The target is the hemerythrin HHE cation binding domain protein from Methanosarcina.

Target sequence: METIYDVLSQEHKHVLSMFEEAMSSGSKEILFRIKAEIDLHMEGEEKLYYPLLEEKEESRDIARKAYIEHNEERALMYELEGMGKKSENWTARLNELKEVITHHVQDEEGQIFEKSRNILSQQQVGELTLKYLEFKKNYMRKIEAGESLT

Starting minibinder sequence: QSDEGLSPEELWKLRKEINRLITQIFAIARRKGLRDKLKKKLNEIKKSPNLKEEIKKLEKLLKEFEAA

Predicted starting complex, target first:
């Protein structure tokens, strides 16, 4: 049975695997695909997953730390979008984004998932998984239709 | 829930505003070499009793970092 933990972990692996191609090619097109994956992933977690952890005092601090890590990722992505395509600094900043994402993934697959398994029942995990997959489907539909994501 | 009486949609709007503010402040902090200082302040601000109070603190922090 695929759970939210499996889904999120596979998304983490996919996003990180794209960084080798982005760095070797210098391609802004690949960066935009990384951004699309990251934005969907972060919004789904912030809308559906982290609020469940914030409801409990024992997990509130780690959930709020995760929001902060997401916003550093957003800031780095914003910088990268504004840089010239073959800027010497572009590759260094892209590697820095990879490092920030890697650290976040380590925190999430470690402390956050561990706490989450102690807090969320098997039924809650199942419901969250279905809601996340539906969110993902709706998000992709809006992108394909050119609709606002807000 | 830190903001009693707000609908899920209202809570999500406040969360998006917080995300926007923190992202802006991070962009400034990284340009000015103040990333570690920002992370320490955000750790304290995340302890705010509700999202509206967090936004007020972040608006103040944004002005602080713009002036730094």
């Amino acid at each position: 049975m695929e759970t939210i933990y499996d889904v999120l972990s596979q998304e983490h692996k996919h996003v990180l695997s794209m960084f080798e191609e982005a760095m070797s090619s210098g391609s802004k097109e690949i960066l935009f695909r990384i951004k699309a994956e990251i934005d969907l992933h972060m919004e789904g977690e912030e809308k559906l997953y982290y609020p469940l952890l914030e409801e409990k005092e024992e997990s509130r601090d780690i959930a709020r730390k995760a929001y902060i890590e997401h916003n550093e990722e957003r800031a780095l992505m914003y910088e990268l979008e504004g840089m010239g395509k073959k800027s010497e600094n572009w590759t260094a900043r892209l590697n820095e984004l990879k490092e920030v994402i890697t650290h976040h993934v380590q925190d999430e697959e470690g402390q956050i998932f561990e706490k989450s398994r102690n807090i969320l029942s098997q039924q809650q995990v199942g419901e969250l998984t279905l809601k996340y997959l539906e969110f993902k489907k709706n998000y992709m539909r809006k992108i394909e239709a050119g609709e606002s994501l807000t | 829930q830190s903001d009693e009486g707000l609908s899920p949609e209202e809570l999500w709007k406040l969360r998006k505003e917080i995300n926007r503010l923190i992202t802006q402040i991070f962009a400034i902090a990284r340009r000015k070499g103040l990333r570690d200082k920002l992370k320490k302040k955000l750790n304290e601000i995340k302890k705010s009793p509700n999202l509206k109070e967090e936004i007020k603190k972040l608006e103040k922090l944004l002005k602080e970092f713009e002036a730094a």

All structures and outcomes described here are computed predictions, not experimental measurements.

The first variant, R15I/N19Y/T23S, alters the binder's first helix, where Arg15 forms a salt bridge with target Glu54, Asn19 hydrogen-bonds to target Glu46 and Asn71, and Thr23 rests against target Arg74 and Ala75. Predicted affinity is far lower than for the starting design. No reliable binding pose emerges, so lost polar contacts are only a plausible cause, and no single swap can be blamed.

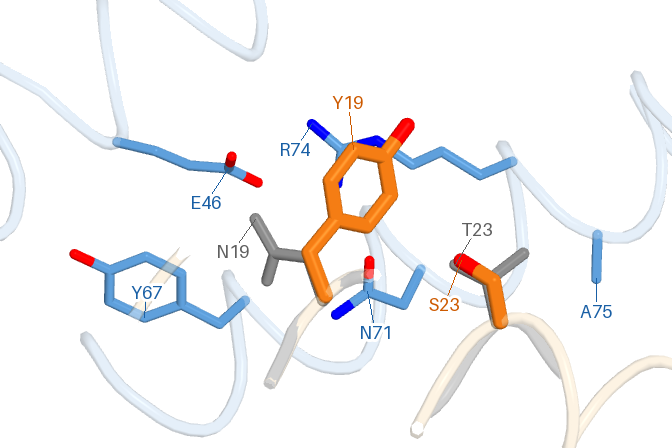
N19Y and T23S laid onto the earlier pose, with old side chains gray, new ones orange, and target Glu46, Tyr67, Asn71, Arg74 and Ala75 blue. In every panel, a dashed line is a polar contact in that particular model; some don't hold up in repeat predictions, and the text doesn't count them.

I22R/F26Y/S48G replaces binder Ile22, which touches target Asn71; Phe26, which lies across target Ile68, Asn71 and Glu72; and the loop residue Ser48, which grazes target Arg64. The combination is predicted to destabilize the complex greatly. Arg22 and Tyr26 still meet target Asn71, but the ring trades Ile68 and Glu72 for Ala75, and Gly48 has no stable partner. Binder Leu42 also leaves target Ile68, so uncovering this hydrophobic residue may contribute.

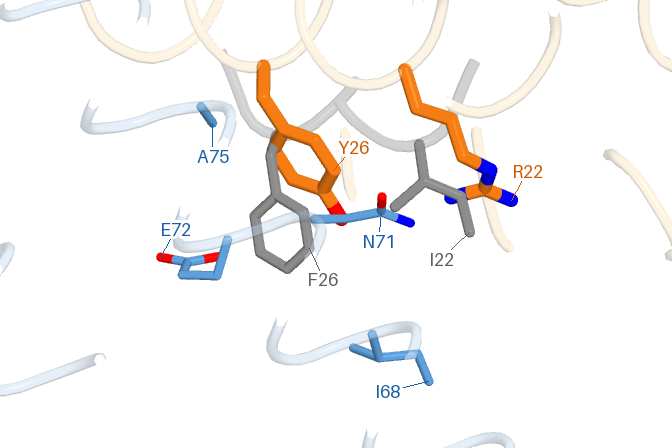
F26Y and I22R with target Ile68, Asn71, Glu72 and Ala75.

K47A shortens a lysine in the binder's second helix that only brushes target Arg64. Predicted affinity is higher, and the variant becomes the running best. Ala47 settles against target Arg60, Asp61 and Arg64, with a backbone hydrogen bond to Asp61, while binder Leu42 and Ile45 gain backbone hydrogen bonds to Arg64. Removing a long, positive side chain probably lets the helix approach these arginines.

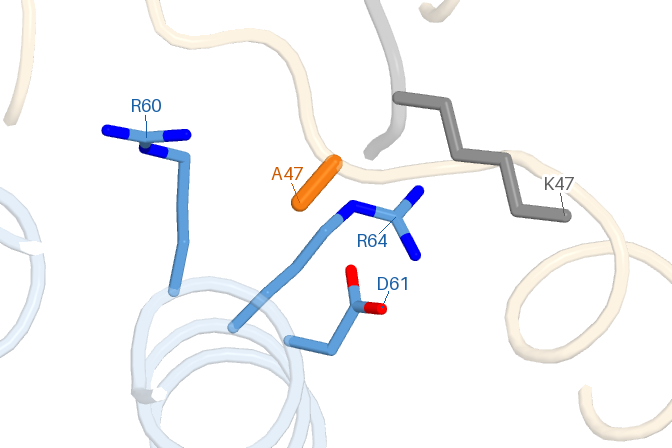
K47A with target Arg60, Asp61 and Arg64.

R15E/N43L/A47G changes that new alanine, along with binder Arg15, which contacts target Glu54 and Tyr67, and binder Asn43, which has no lasting contact. Predicted affinity falls sharply. Leu43 reaches target Arg64, but Glu15 disengages, Gly47 keeps only a glancing contact, and binder Asn19 loses its hydrogen bonds. Repulsion between Glu15 and target Glu54 is a reasonable suspect, though the swaps are not separated.

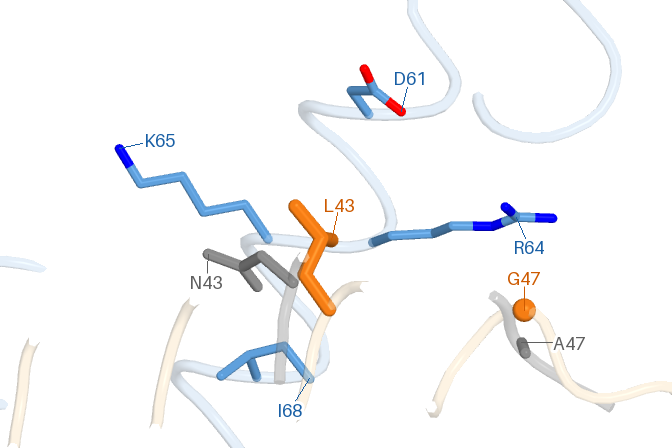
A47G and N43L near target Asp61, Arg64, Lys65 and Ile68, with the old binder laid onto the new pose.

E53A removes a charge from the binder's third helix, at a position with no consistent target contact. Predicted affinity is essentially unchanged, and the swap is not kept. Ala53 also stays clear of the target, which likely explains the indifference.

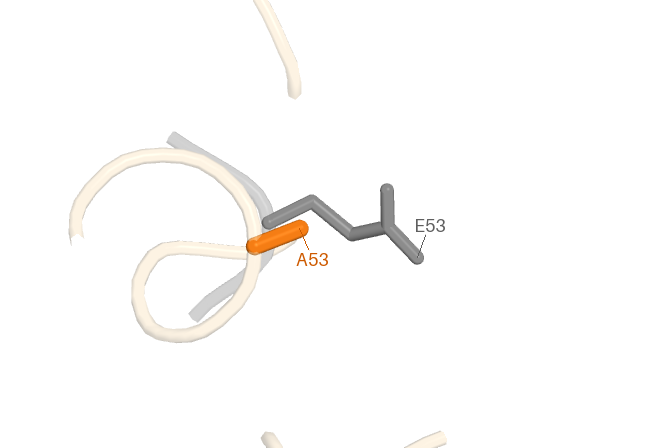
E53A, with no target residue near enough to draw.

W12Y places a smaller aromatic ring in the first helix, where binder Trp12 leans on target Glu43, Glu46 and Lys47. The complex is predicted to be about as stable as before, so tryptophan stays. Tyr12 remains against target Lys47 and hydrogen-bonds to Glu43, perhaps offsetting the reduced packing.

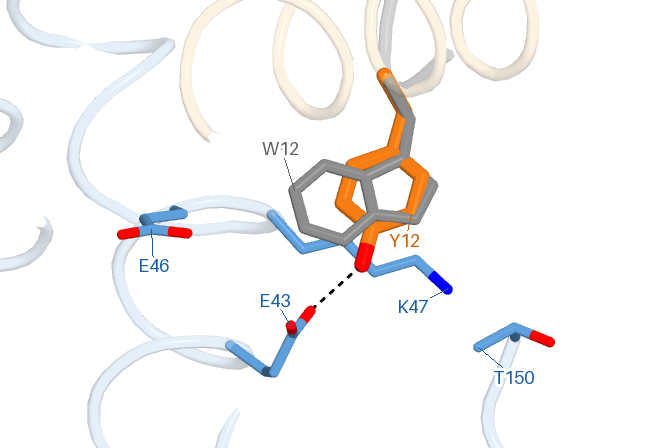
W12Y with target Glu43, Glu46, Lys47 and Thr150.

S48I changes the binder's loop serine, which now skims target Arg60. The swap is predicted to stabilize the complex and joins K47A in the running best. Backbone hydrogen bonds to target Arg64 shift from binder Leu42 and Ile45 to Lys46 and Ile48, and binder Phe26 regains target Asn71. Because the new contact at position 48 is a backbone bond, isoleucine may act by shaping the loop.

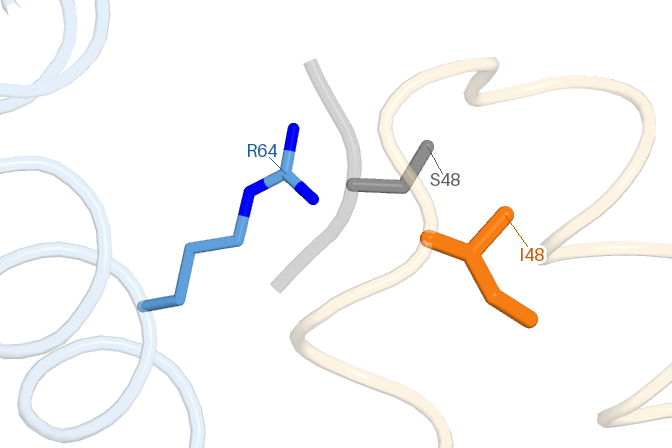
S48I with target Arg64.

K46D reverses the charge of binder Lys46, which forms a salt bridge with target Asp61, makes a backbone hydrogen bond to Arg64, and lies along Arg64 and Ile68. Predicted affinity is lower. Asp46 holds no stable contact, and binder Ile48 loses its bond to target Arg64. A short, acidic side chain probably cannot supply lysine's reach and may be repelled by target Asp61.

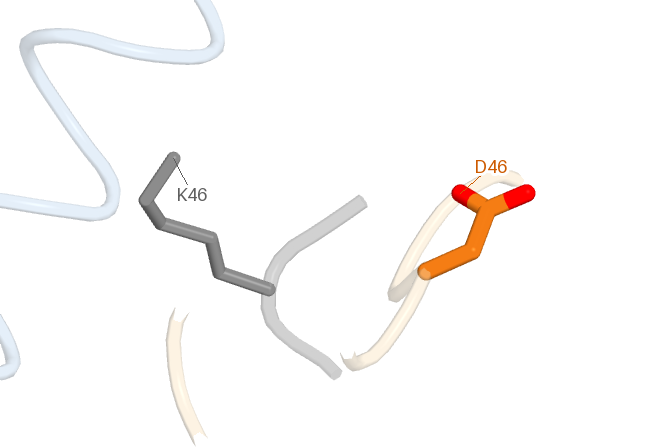
K46D, with the old binder laid onto the new pose and no target residue near enough to draw.

K16W/R30K/K46R alters the same lysine and two residues of the binder's first helix. Lys16 grazes target Thr150, while Arg30 forms salt bridges with target Glu72, Glu79 and Glu96 and touches Leu76. This variant is predicted to be strongly destabilizing. It yields no dependable pose, so contacts cannot show whether the bulky tryptophan or the charge-preserving swaps are responsible.

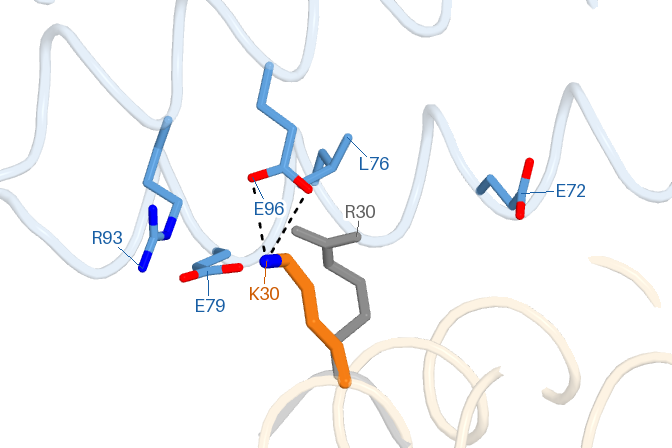
R30K with target Glu72, Leu76, Glu79, Arg93 and Glu96.

N19D/L42M/K46L replaces binder Asn19, the hydrogen-bond partner of target Glu46 and Asn71; Leu42, which covers target Ile68; and Lys46, which pairs with target Asp61. Predicted affinity is much lower. The binder shifts, with Asp19 engaging target Arg74 and Tyr78, Leu46 meeting target Asn71, and Met42 left without a partner. The new contacts apparently do not compensate for the original arrangement.

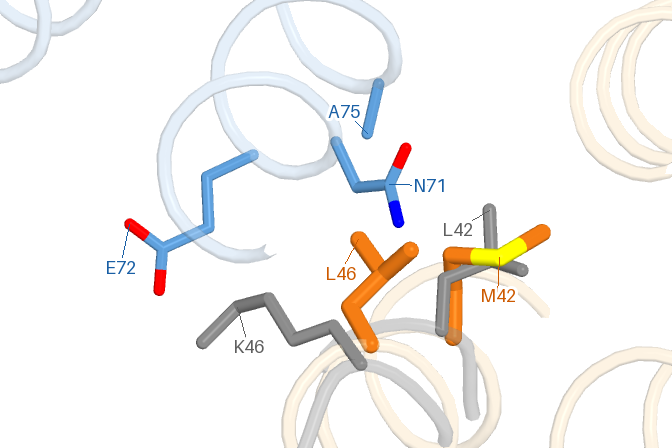
K46L and L42M near target Asn71, Glu72 and Ala75, with the old binder laid onto the new pose.

A47V enlarges binder Ala47, which in the running best makes only light contact with target Arg64. The swap is predicted to destabilize the complex. Val47 gains nothing, while binder Lys46 loses its salt bridge to target Asp61 and binder Ile48 its bond to target Arg64. The branched side chain may disturb the helix end that positions both neighbors.

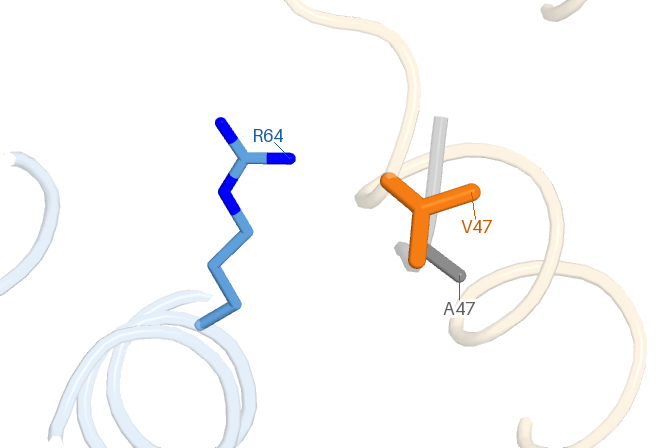
A47V with target Arg64.

L11K/I22Q/L51R makes three hydrophobic binder residues polar. Leu11 has no regular partner, Ile22 sits against target Asn71, and Leu51, in the third helix, brushes target Arg64. Predicted affinity rises, and all three swaps enter the running best. Gln22 adds a hydrogen bond to target Asn71, Arg51 forms a salt bridge with target Glu54 despite the nearby positive Arg64, and Lys11 remains free. Either new polar contact could explain the gain, but neither is tested alone.

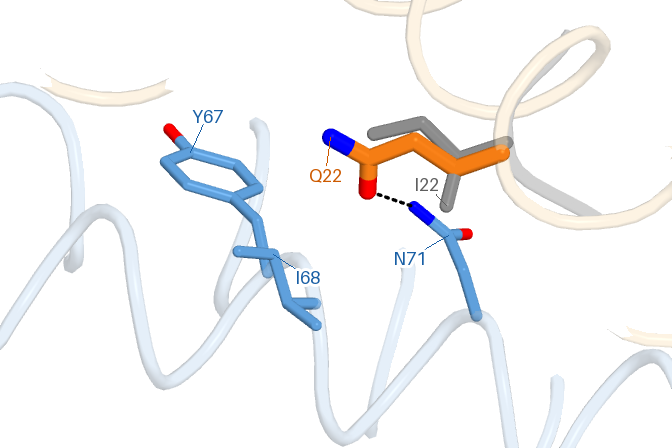
I22Q with target Tyr67, Ile68 and Asn71.

R30G removes the side chain of binder Arg30, which pairs with target Glu72 and Glu96, touches Leu76 and lies near Arg93. Predicted affinity holds about level, and the swap is not adopted. Gly30 scarcely reaches the target, but binder Arg35 now pairs with target Glu96 and binder Lys39 with target Glu72. These substitute salt bridges probably cushion the loss.

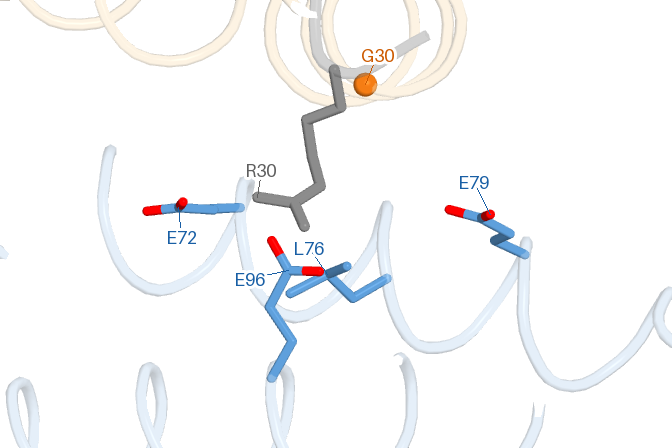
R30G with target Glu72, Leu76, Glu79 and Glu96.

T23Y/F26R/I48D changes binder Thr23, which hydrogen-bonds to target Asn71; Phe26, which spans target Ile68, Asn71 and Glu72; and Ile48, with its backbone bond to target Arg64. A large drop in predicted affinity follows. No trustworthy pose is found, so crowding at position 23 and lost aromatic packing at position 26 remain conjectures.

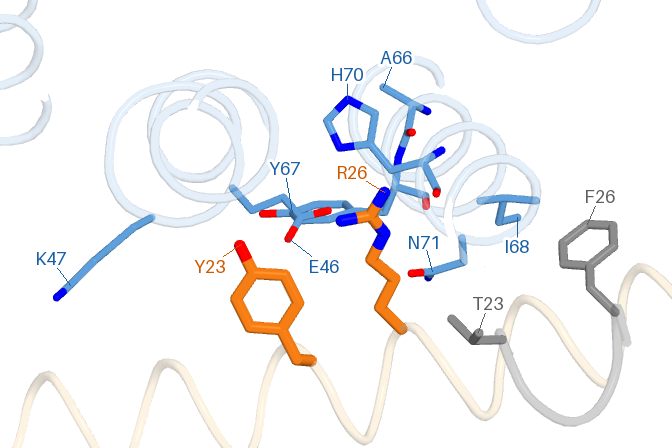
T23Y and F26R laid onto the earlier pose, with target residues including Glu46, Tyr67, Ile68 and Asn71.

E59K reverses a charge in the binder's third helix, where Glu59 has no persistent target partner. Predicted stability hardly changes, and the running best stands. Lys59 is equally unengaged, suggesting that charge matters little here.

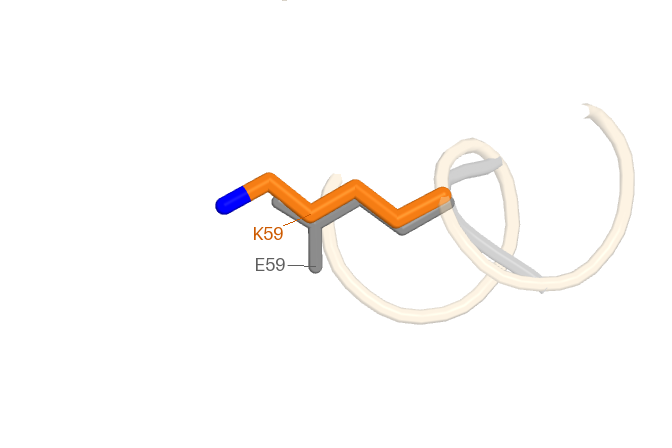
E59K, with no target residue within drawing range.

T23D puts an acid in place of binder Thr23, which contacts target Arg74 and Ala75 besides bonding to Asn71. Predicted affinity is far lower. Asp23 touches target Asn71 and Arg74 but loses the hydrogen bond and the Ala75 contact, and forms no salt bridge with Arg74. The cost of partly burying an unpaired charge may outweigh new contacts elsewhere, such as binder Lys11 pairing with target Glu55.

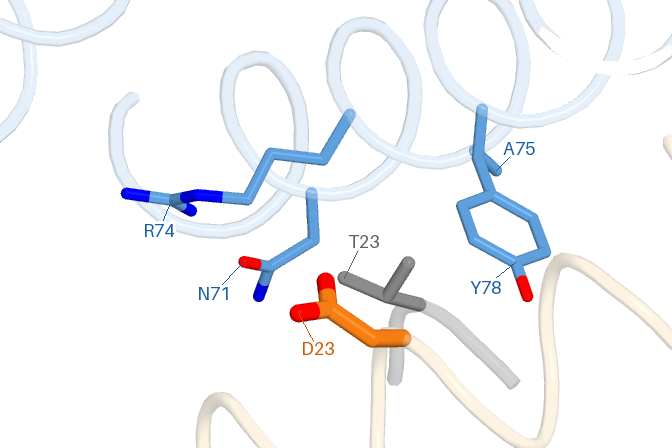
T23D with target Asn71, Arg74, Ala75 and Tyr78.

R35N shortens and neutralizes binder Arg35, a second-helix residue that lies against target Glu72 in a salt bridge. The swap is predicted to be roughly neutral and is not retained. Asn35 just reaches Glu72, while binder Lys39 takes over the salt bridge, which likely compensates.

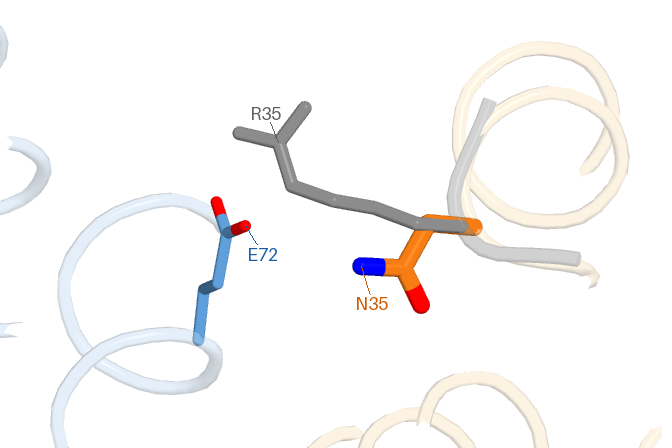
R35N with target Glu72.

A47G, now on its own, removes the methyl group of binder Ala47, a residue in marginal contact with target Arg64. Predicted affinity is about the same, so alanine remains. Gly47 skims target Asp61 and Arg64, binder Lys46 touches Asp61 without its salt bridge, and binder Lys11 pairs with target Glu55. Small size, more than any particular contact, seems to matter at position 47.

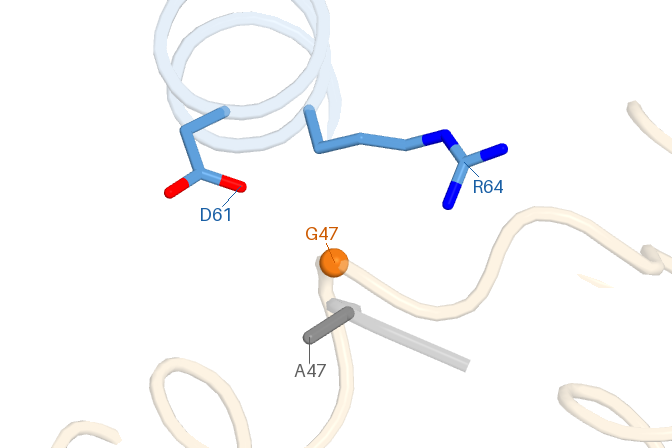
A47G with target Asp61 and Arg64.

The best design overall carries L11K/I22Q/K47A/S48I/L51R. Its interface is confidently modelled, and its predicted affinity is far higher than that of the starting design.

Final sequence: QSDEGLSPEEKWKLRKEINRLQTQIFAIARRKGLRDKLKKKLNEIKAIPNRKEEIKKLEKLLKEFEAA

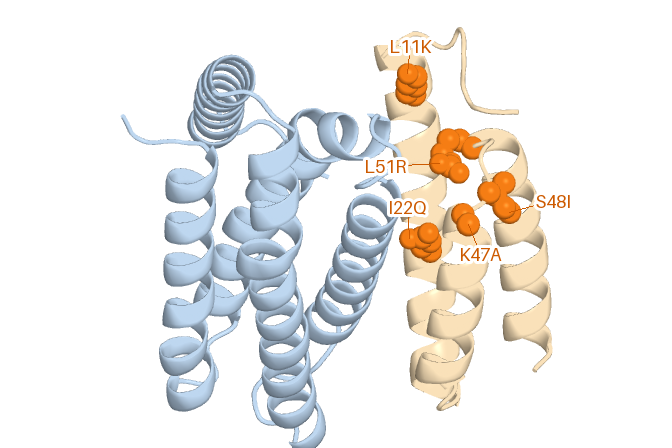
The final complex, with the target pale blue, the binder pale orange, and side chains that differ from the start as orange spheres.

The predictions favor a binder whose first helix surrounds target Asn71 with neutral hydrogen-bonding side chains, here Asn19, Gln22 and Thr23, while hydrophobic Phe26 and Leu42 cover target Ile68. Either tryptophan or tyrosine serves at binder position 12. Positive side chains suit the surrounding acids: binder Arg15 and Arg51 face target Glu54, and binder Lys46 reaches target Asp61 while lying along Arg64 and Ile68. Near target Glu72 and Glu96, binder Arg30 or Arg35 can be spared individually, apparently because nearby basic residues step in.

Beside target Arg64, the predictions favor a small residue at binder position 47 and isoleucine at 48. They disfavor lysine or valine at 47 and aspartate at 23 or 46. Combined swaps that include binder positions 15, 19 or 26 also fare poorly, although their individual effects are unresolved, and the charge changes at positions 53 and 59, outside the interface, bring no predicted benefit.